Scientist: The target is a DUF507 family protein from Hippea: MALNKREIELLADKIAVNLLKDGNIRLLKDISLLKGIAKDVLEEDADKEKEIDAKTKELLRKFSSEIEKEGADSSKLFIMTKKKVAKKEGFLL

The starting binder is a nanobody: DVQLVESGGGLVQPGGSLRLSCAASGRFRGKLIMGWFRQAPGKEREFVVAINPDGGTRDAVSLEGRFTISRDNAKNTVYLQINSLRPEDTAVYYCASHVPIVQVDMDDEDDVDYWGQGTLVTVSS

Computed backbone of the complex, before any changes:
Amino acid sequence: MALNKREIELLADKIAVNLLKDGNIRLLKDISLLKGIAKDVLEEDADKEKEIDAKTKELLRKFSSEIEKEGADSSKLFIMTKKKVAKKEGFLL
Amino acid sequence: DVQLVESGGGLVQPGGSLRLSCAASGRFRGKLIMGWFRQAPGKEREFVVAINPDGGTRDAVSLEGRFTISRDNAKNTVYLQINSLRPEDTAVYYCASHVPIVQVDMDDEDDVDYWGQGTLVTVSS
């Protein structure tokens, strides 16, 4: 499942603080810029995953008209299909 | 769920022929892309052939047409005819299937939804 806004902000804060603690990054500007960059990357990733979820649901909806009987766990079929959609889109799950 | 059961493996002489079978049971009967992969000792599993529900087929170019797939929809079974067997054809042959919700060629093992347990084909050298 894609991260929500609160989860993204918390993770971006942790990433920024840990990168500075490791001493591998020196800031030309304050830590707010690093946190903003991390947040933007995480938001883009979450938005792409939401697009993949939507495409996966639409494909399953179209396919369900061809299924003779549904009795198996539909979440397993969603996960299987989502992995293939993500692979086709170049998105790492 | 889909279950795949292979049969027909064994020891054969070079230049001989062998026919493998794979019976599919469970959901999506008649709607699966079916095919075969193989894994030789010490090598990665590789694509061999596949057949669509409508009968269209695709094979690996490197196999030079020696591998032919066919389908019996009434029995929900696919067959792999292997001709002119060579020692390099020695491998475990896996039946594979894909539910065509996403359009793929099933020439990559990541495209496979269900695997059989495999059947060993040994070509004496």

With each chain numbered sequentially, where do they meet?

Colleague: Along a mostly helical target surface. Binder CDR1 and CDR3 cover a hydrophobic patch around target F63, I67 and L77, while acidic CDR3 residues pair with target K84 and K87. All structures and outcomes here are computed, not measured.

Scientist: Binder I101 touches target L59, L60, F63, L77 and T81; Q103 hydrogen-bonds through backbone to target K88; D111 engages target K84 and K87. Is I101F/Q103E/D111Y likely to strengthen binding?

Colleague: Yes, likely, and it becomes the reference. F101 reaches target I67, giving up L59 and T81, E103 keeps the backbone bond, and Y111 lies against target K84, K87 and K88. Rings may suit both the patch and the lysines' hydrocarbon stems.

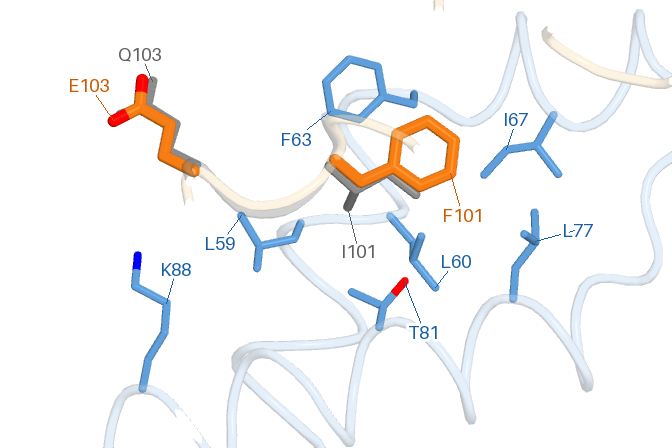
I101F/Q103E near target F63, I67 and K88, with old side chains gray, new ones orange and target residues blue. The close-ups each come from a single predicted structure, whose polar contacts are dashed; only those that persist from model to model count as bonds in the text.

Scientist: Binder F101 covers the patch, V102 and Y111 touch target K84, and Y114 touches target M80. Would F101T/V102F/Y111E/Y114N loosen the grip?

Colleague: Yes, the predicted grip loosens. No reliable binding geometry emerges; removing three aromatic side chains may outweigh adding one.

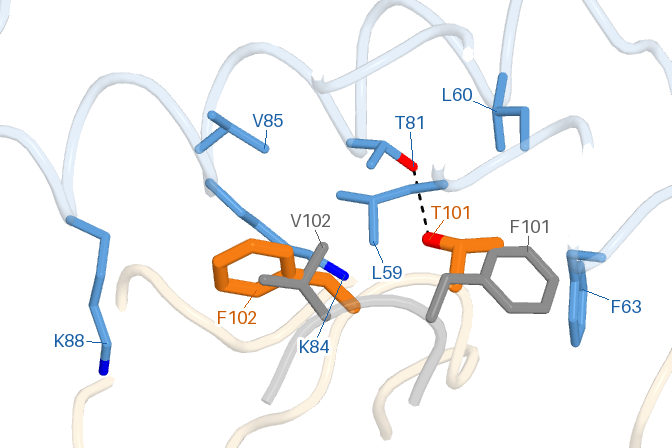
F101T/V102F near target F63, T81 and K84.

Scientist: Binder R27 hydrogen-bonds to the backbone of target E70 and G71, and Y111 lines the lysines. Which way would R27S/Y111Q move binding?

Colleague: Sharply downward, most likely. The binder's placement becomes uncertain. Serine probably lacks arginine's reach, and glutamine offers no ring.

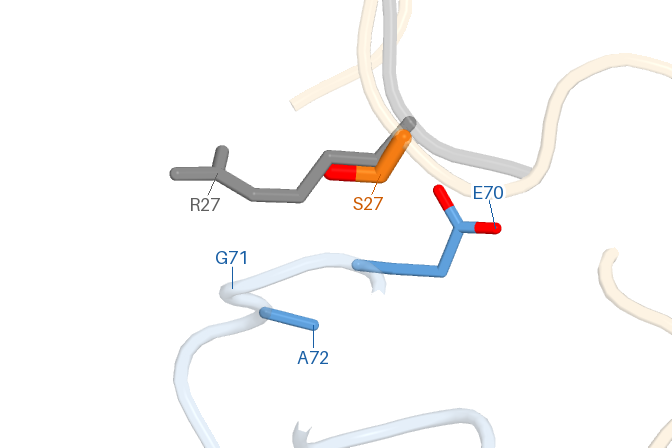
R27S beside target E70, G71 and A72.

Scientist: Binder V99 has a backbone bond to target K84, D110 a salt bridge to target K87, and Y111 its lysine contacts. Should V99L/D110S/Y111T bind worse?

Colleague: No, it is predicted to roughly match the reference, which stays. L99 reaches target M80, S110 hydrogen-bonds to K87, and T111 makes a backbone bond to K84. These may offset lost salt bridges, including binder K31's to target E66.

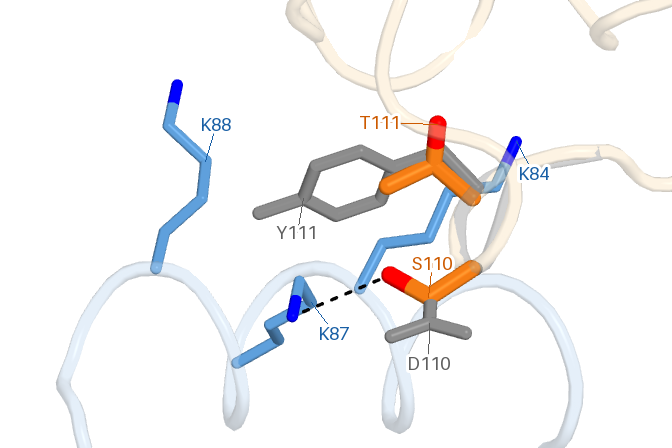
Y111T/D110S beside target K84, K87 and K88.

Scientist: Binder F28 touches target E66, I67, E70, A72 and L77, while Y111 meets the lysines. How would you classify F28I/Y111D?

Colleague: Strongly affinity-reducing in the prediction, with no dependable docking. Losing rings in both loops may strip away too much contact.

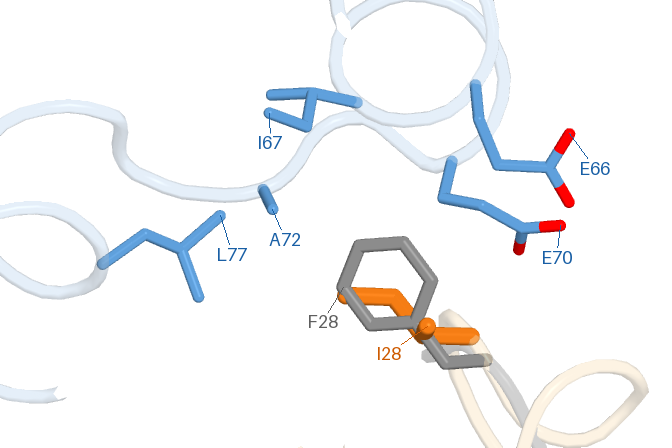
F28I among target E66, I67, E70, A72 and L77.

Scientist: Binder E103 has its backbone bond to target K88, which Y111 also touches. Is E103G/Y111F likely to strengthen binding?

Colleague: No, it probably weakens it. Both positions keep their contacts, though binder F28 loses target I67. The contacts explain little; glycine's flexibility or the missing hydroxyl might matter.

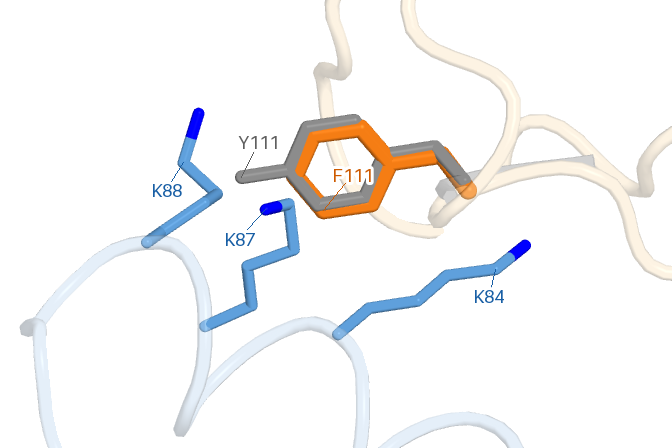
Y111F against target K84, K87 and K88.

Scientist: Binder F101 touches target L60, F63, I67 and L77, and Y111 the lysines. Would F101V/Y111D lose grip?

Colleague: Yes, its modelled grip loosens greatly, and no convincing complex forms. Valine may be too small to span the patch, though the loss of tyrosine could contribute.

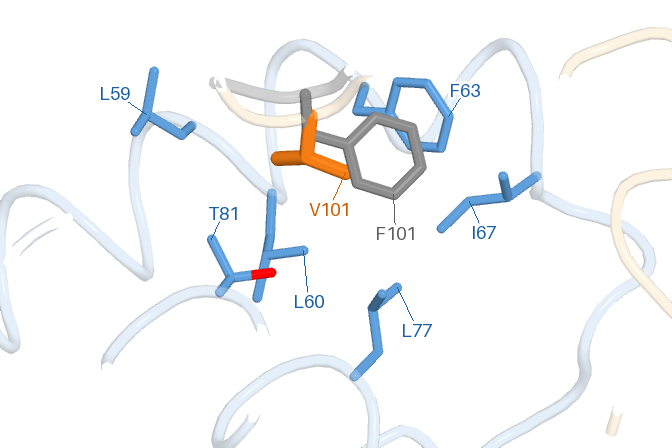
F101V facing target L60, F63, I67 and L77.

Scientist: Binder K31 pairs with target E66, while E103 and Y111 contact target K88. Where would K31I/E103D/Y111D take binding?

Colleague: Far downward, most likely, with the orientation unresolved. Aspartate beside lysines sounds attractive, but may not replace tyrosine's broad surface. Still, the starting binder docks with D111, so the other substitutions may share responsibility.

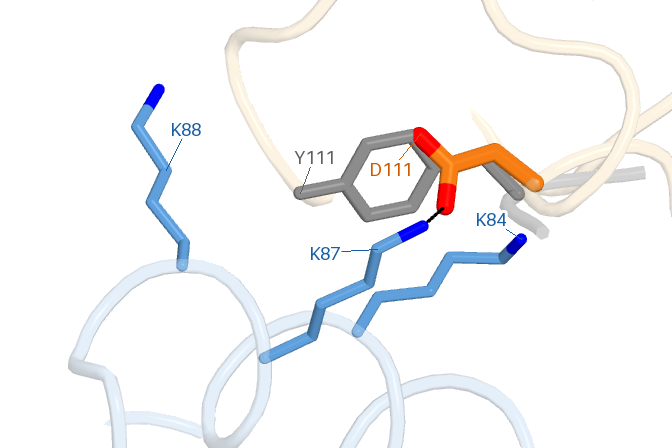
Y111D near target K84, K87 and K88.

Scientist: Binder V99 makes its backbone bond to target K84, and M106 has no lasting target contact. Should V99L/M106L bind worse?

Colleague: No, it should bind far better, and it becomes the reference. L99 meets target M80, while binder P100 gains target F63, V102 gains L59, and Y111 adds a backbone bond to K84. CDR3 may settle more snugly, but V99L also appears in a neutral variant, so neither substitution earns sole credit.

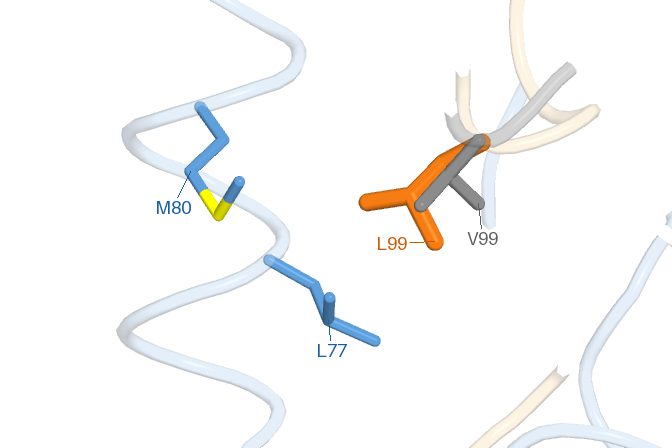
V99L beside target L77 and M80.

Scientist: Binder P100 and F101 touch target F63, and D113 forms a salt bridge with target K84. How do you classify P100I/F101W/D113T?

Colleague: As strongly affinity-reducing, by prediction. The complex is poorly defined. Tryptophan may crowd the patch, while proline's rigidity and aspartate's charge both disappear.

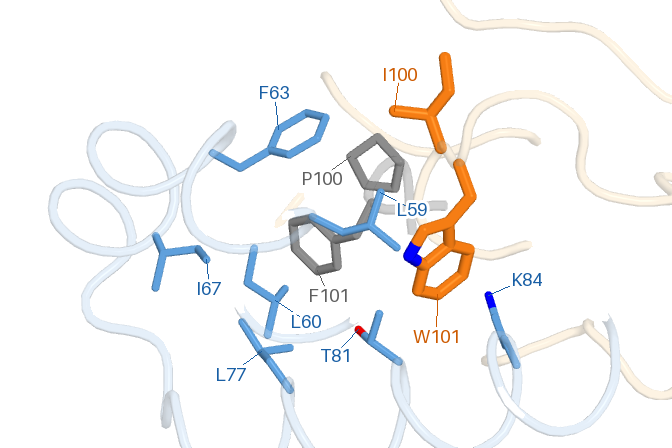
F101W/P100I laid onto the reference pose, near target F63, I67 and L77.

Scientist: Binder L99 and D113 touch target M80, and F101 occupies the patch. Is L99T/F101K/D113G likely to strengthen binding?

Colleague: No, it probably weakens it greatly. No trustworthy pose appears. Burying lysine's charge among hydrophobic residues is plausibly costly, as is removing the acid that pairs with target K84.

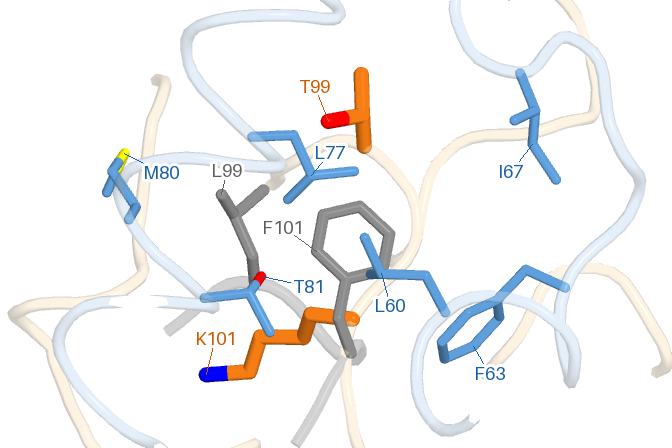
F101K/L99T near target F63, L77 and M80.

Scientist: Binder G56 and R58, in CDR2, make no persistent target contact. Would G56T/R58Y lose grip?

Colleague: No, the predicted grip stays about the same, and the reference stands. Both new residues remain off the interface, presumably explaining the indifference.

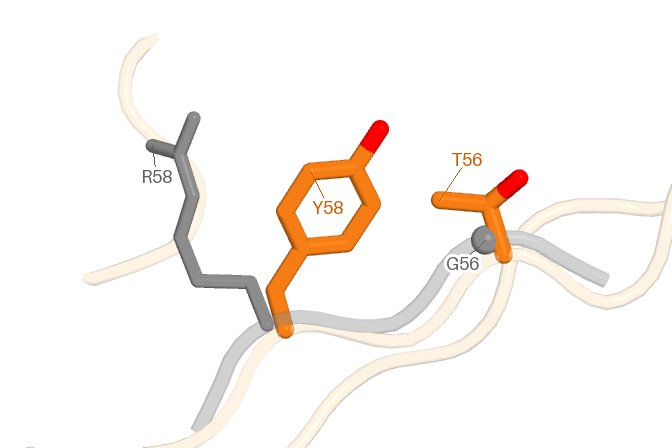
G56T/R58Y, with no target residue close enough to draw.

Scientist: Binder R27 and F28 hold the region around target E70, and F101 the patch. Which way would R27K/F28Y/F101S move binding?

Colleague: Steeply downward, most likely. K27 keeps only a bond to target G71's backbone, and Y28 loses target E66, I67 and L77. S101 hydrogen-bonds to target T81 but lets go of L60, I67 and L77. The new bond apparently cannot repay the lost hydrophobic contact.

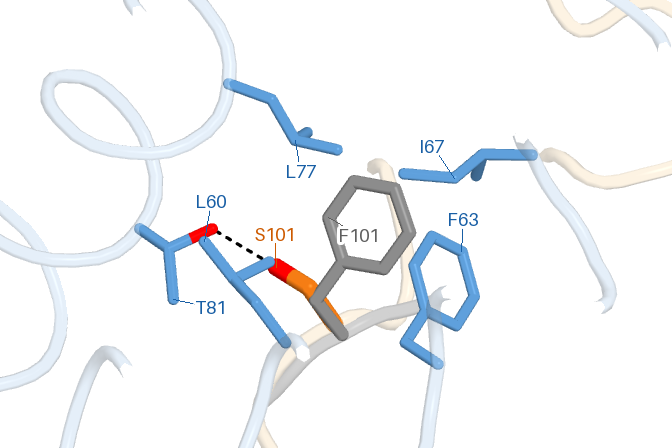
F101S near target F63, L77 and T81.

Scientist: Binder F28 and K31 touch target E66, L99 touches target M80, and Y114 grazes it. Should F28L/K31R/L99N/Y114M bind worse?

Colleague: Yes, far worse than the reference in the prediction, and without a credible pose. Polar asparagine may suit target M80 poorly, but four simultaneous substitutions obscure the cause.

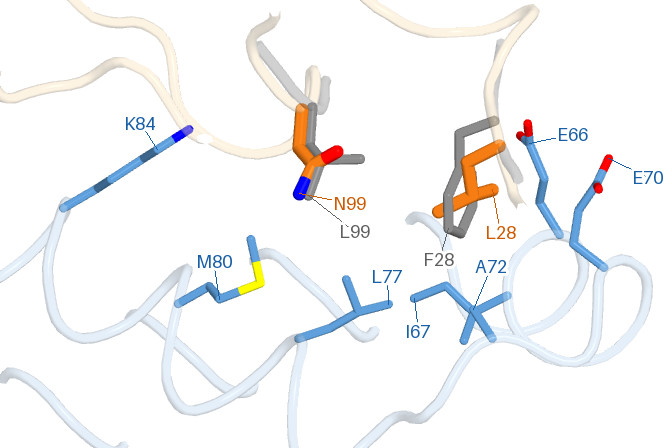
F28L/L99N near target I67, L77 and M80.

Scientist: Binder F28 spans target E66 to L77, K31 touches E66, G56 is off the interface, and H98 brushes target K84. How would you classify F28L/K31I/G56T/H98Y?

Colleague: Affinity-enhancing, as predicted, so it becomes the reference. L28 keeps phenylalanine's contacts except target I67, I31 skims target F63 and E66, and T56 and Y98 make no stable contact. Binder V102 shifts from target L59 to V85. Leucine seems adequate at 28, but the contacts do not explain the gain.

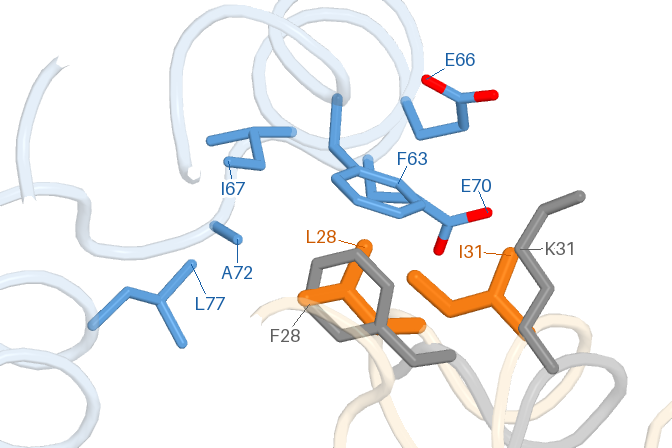
F28L/K31I near target F63, E66, E70 and L77.

Scientist: Binder R27 bonds to target G71's backbone, L99 lightly contacts target L77, M80 and K84, and F101 covers the patch. Is R27Y/L99F/F101L likely to strengthen binding?

Colleague: No, it probably weakens it greatly. F99 rests against target L77 and M80, but Y27 touches only target A72 and L101 only target F63. Losing the hydrogen bond and patch coverage probably dominates.

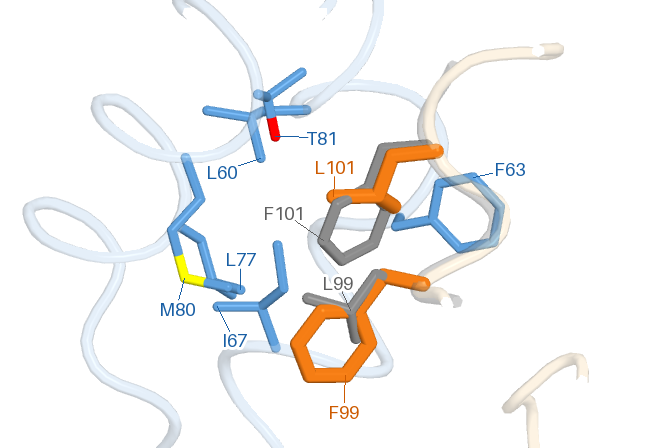
F101L/L99F near target F63, L77 and M80.

Scientist: Which design is best overall?

Colleague: The one combining I101F/Q103E/D111Y, V99L/M106L and F28L/K31I/G56T/H98Y. It is predicted to bind far better than the start, with a confidently modelled interface: DVQLVESGGGLVQPGGSLRLSCAASGRLRGILIMGWFRQAPGKEREFVVAINPDGTTRDAVSLEGRFTISRDNAKNTVYLQINSLRPEDTAVYYCASYLPFVEVDLDDEDYVDYWGQGTLVTVSS

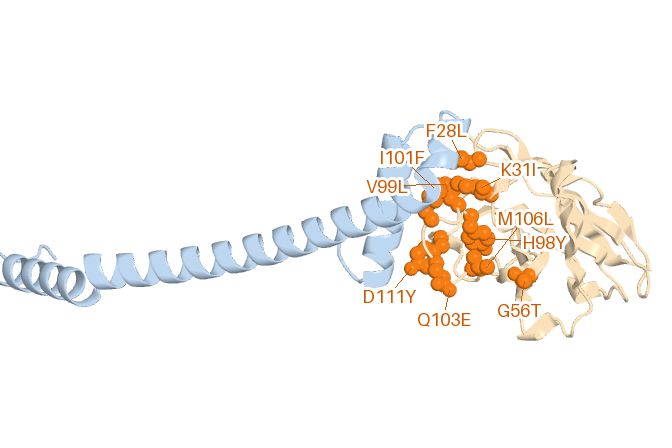
The final complex, with target pale blue, binder pale orange and substituted side chains as orange spheres.

Scientist: So what does this target want?

Colleague: The predictions favor phenylalanine at binder 101 against target L60, F63, I67 and L77, supported by hydrophobic residues at binder 28, 99, 100 and 102. They favor binder R27 reaching the backbone of target G71, Y111 along target K84, K87 and K88, and aspartates at binder 108, 110 and 113 pairing with K87 and K84. Binder D1 pairs with target K76, and Y114 touches target M80.

They disfavor variants that make binder 101 smaller, bulkier or charged, replace R27, or return an acid to 111. Substitutions always come in groups here, so each single-position preference remains an inference.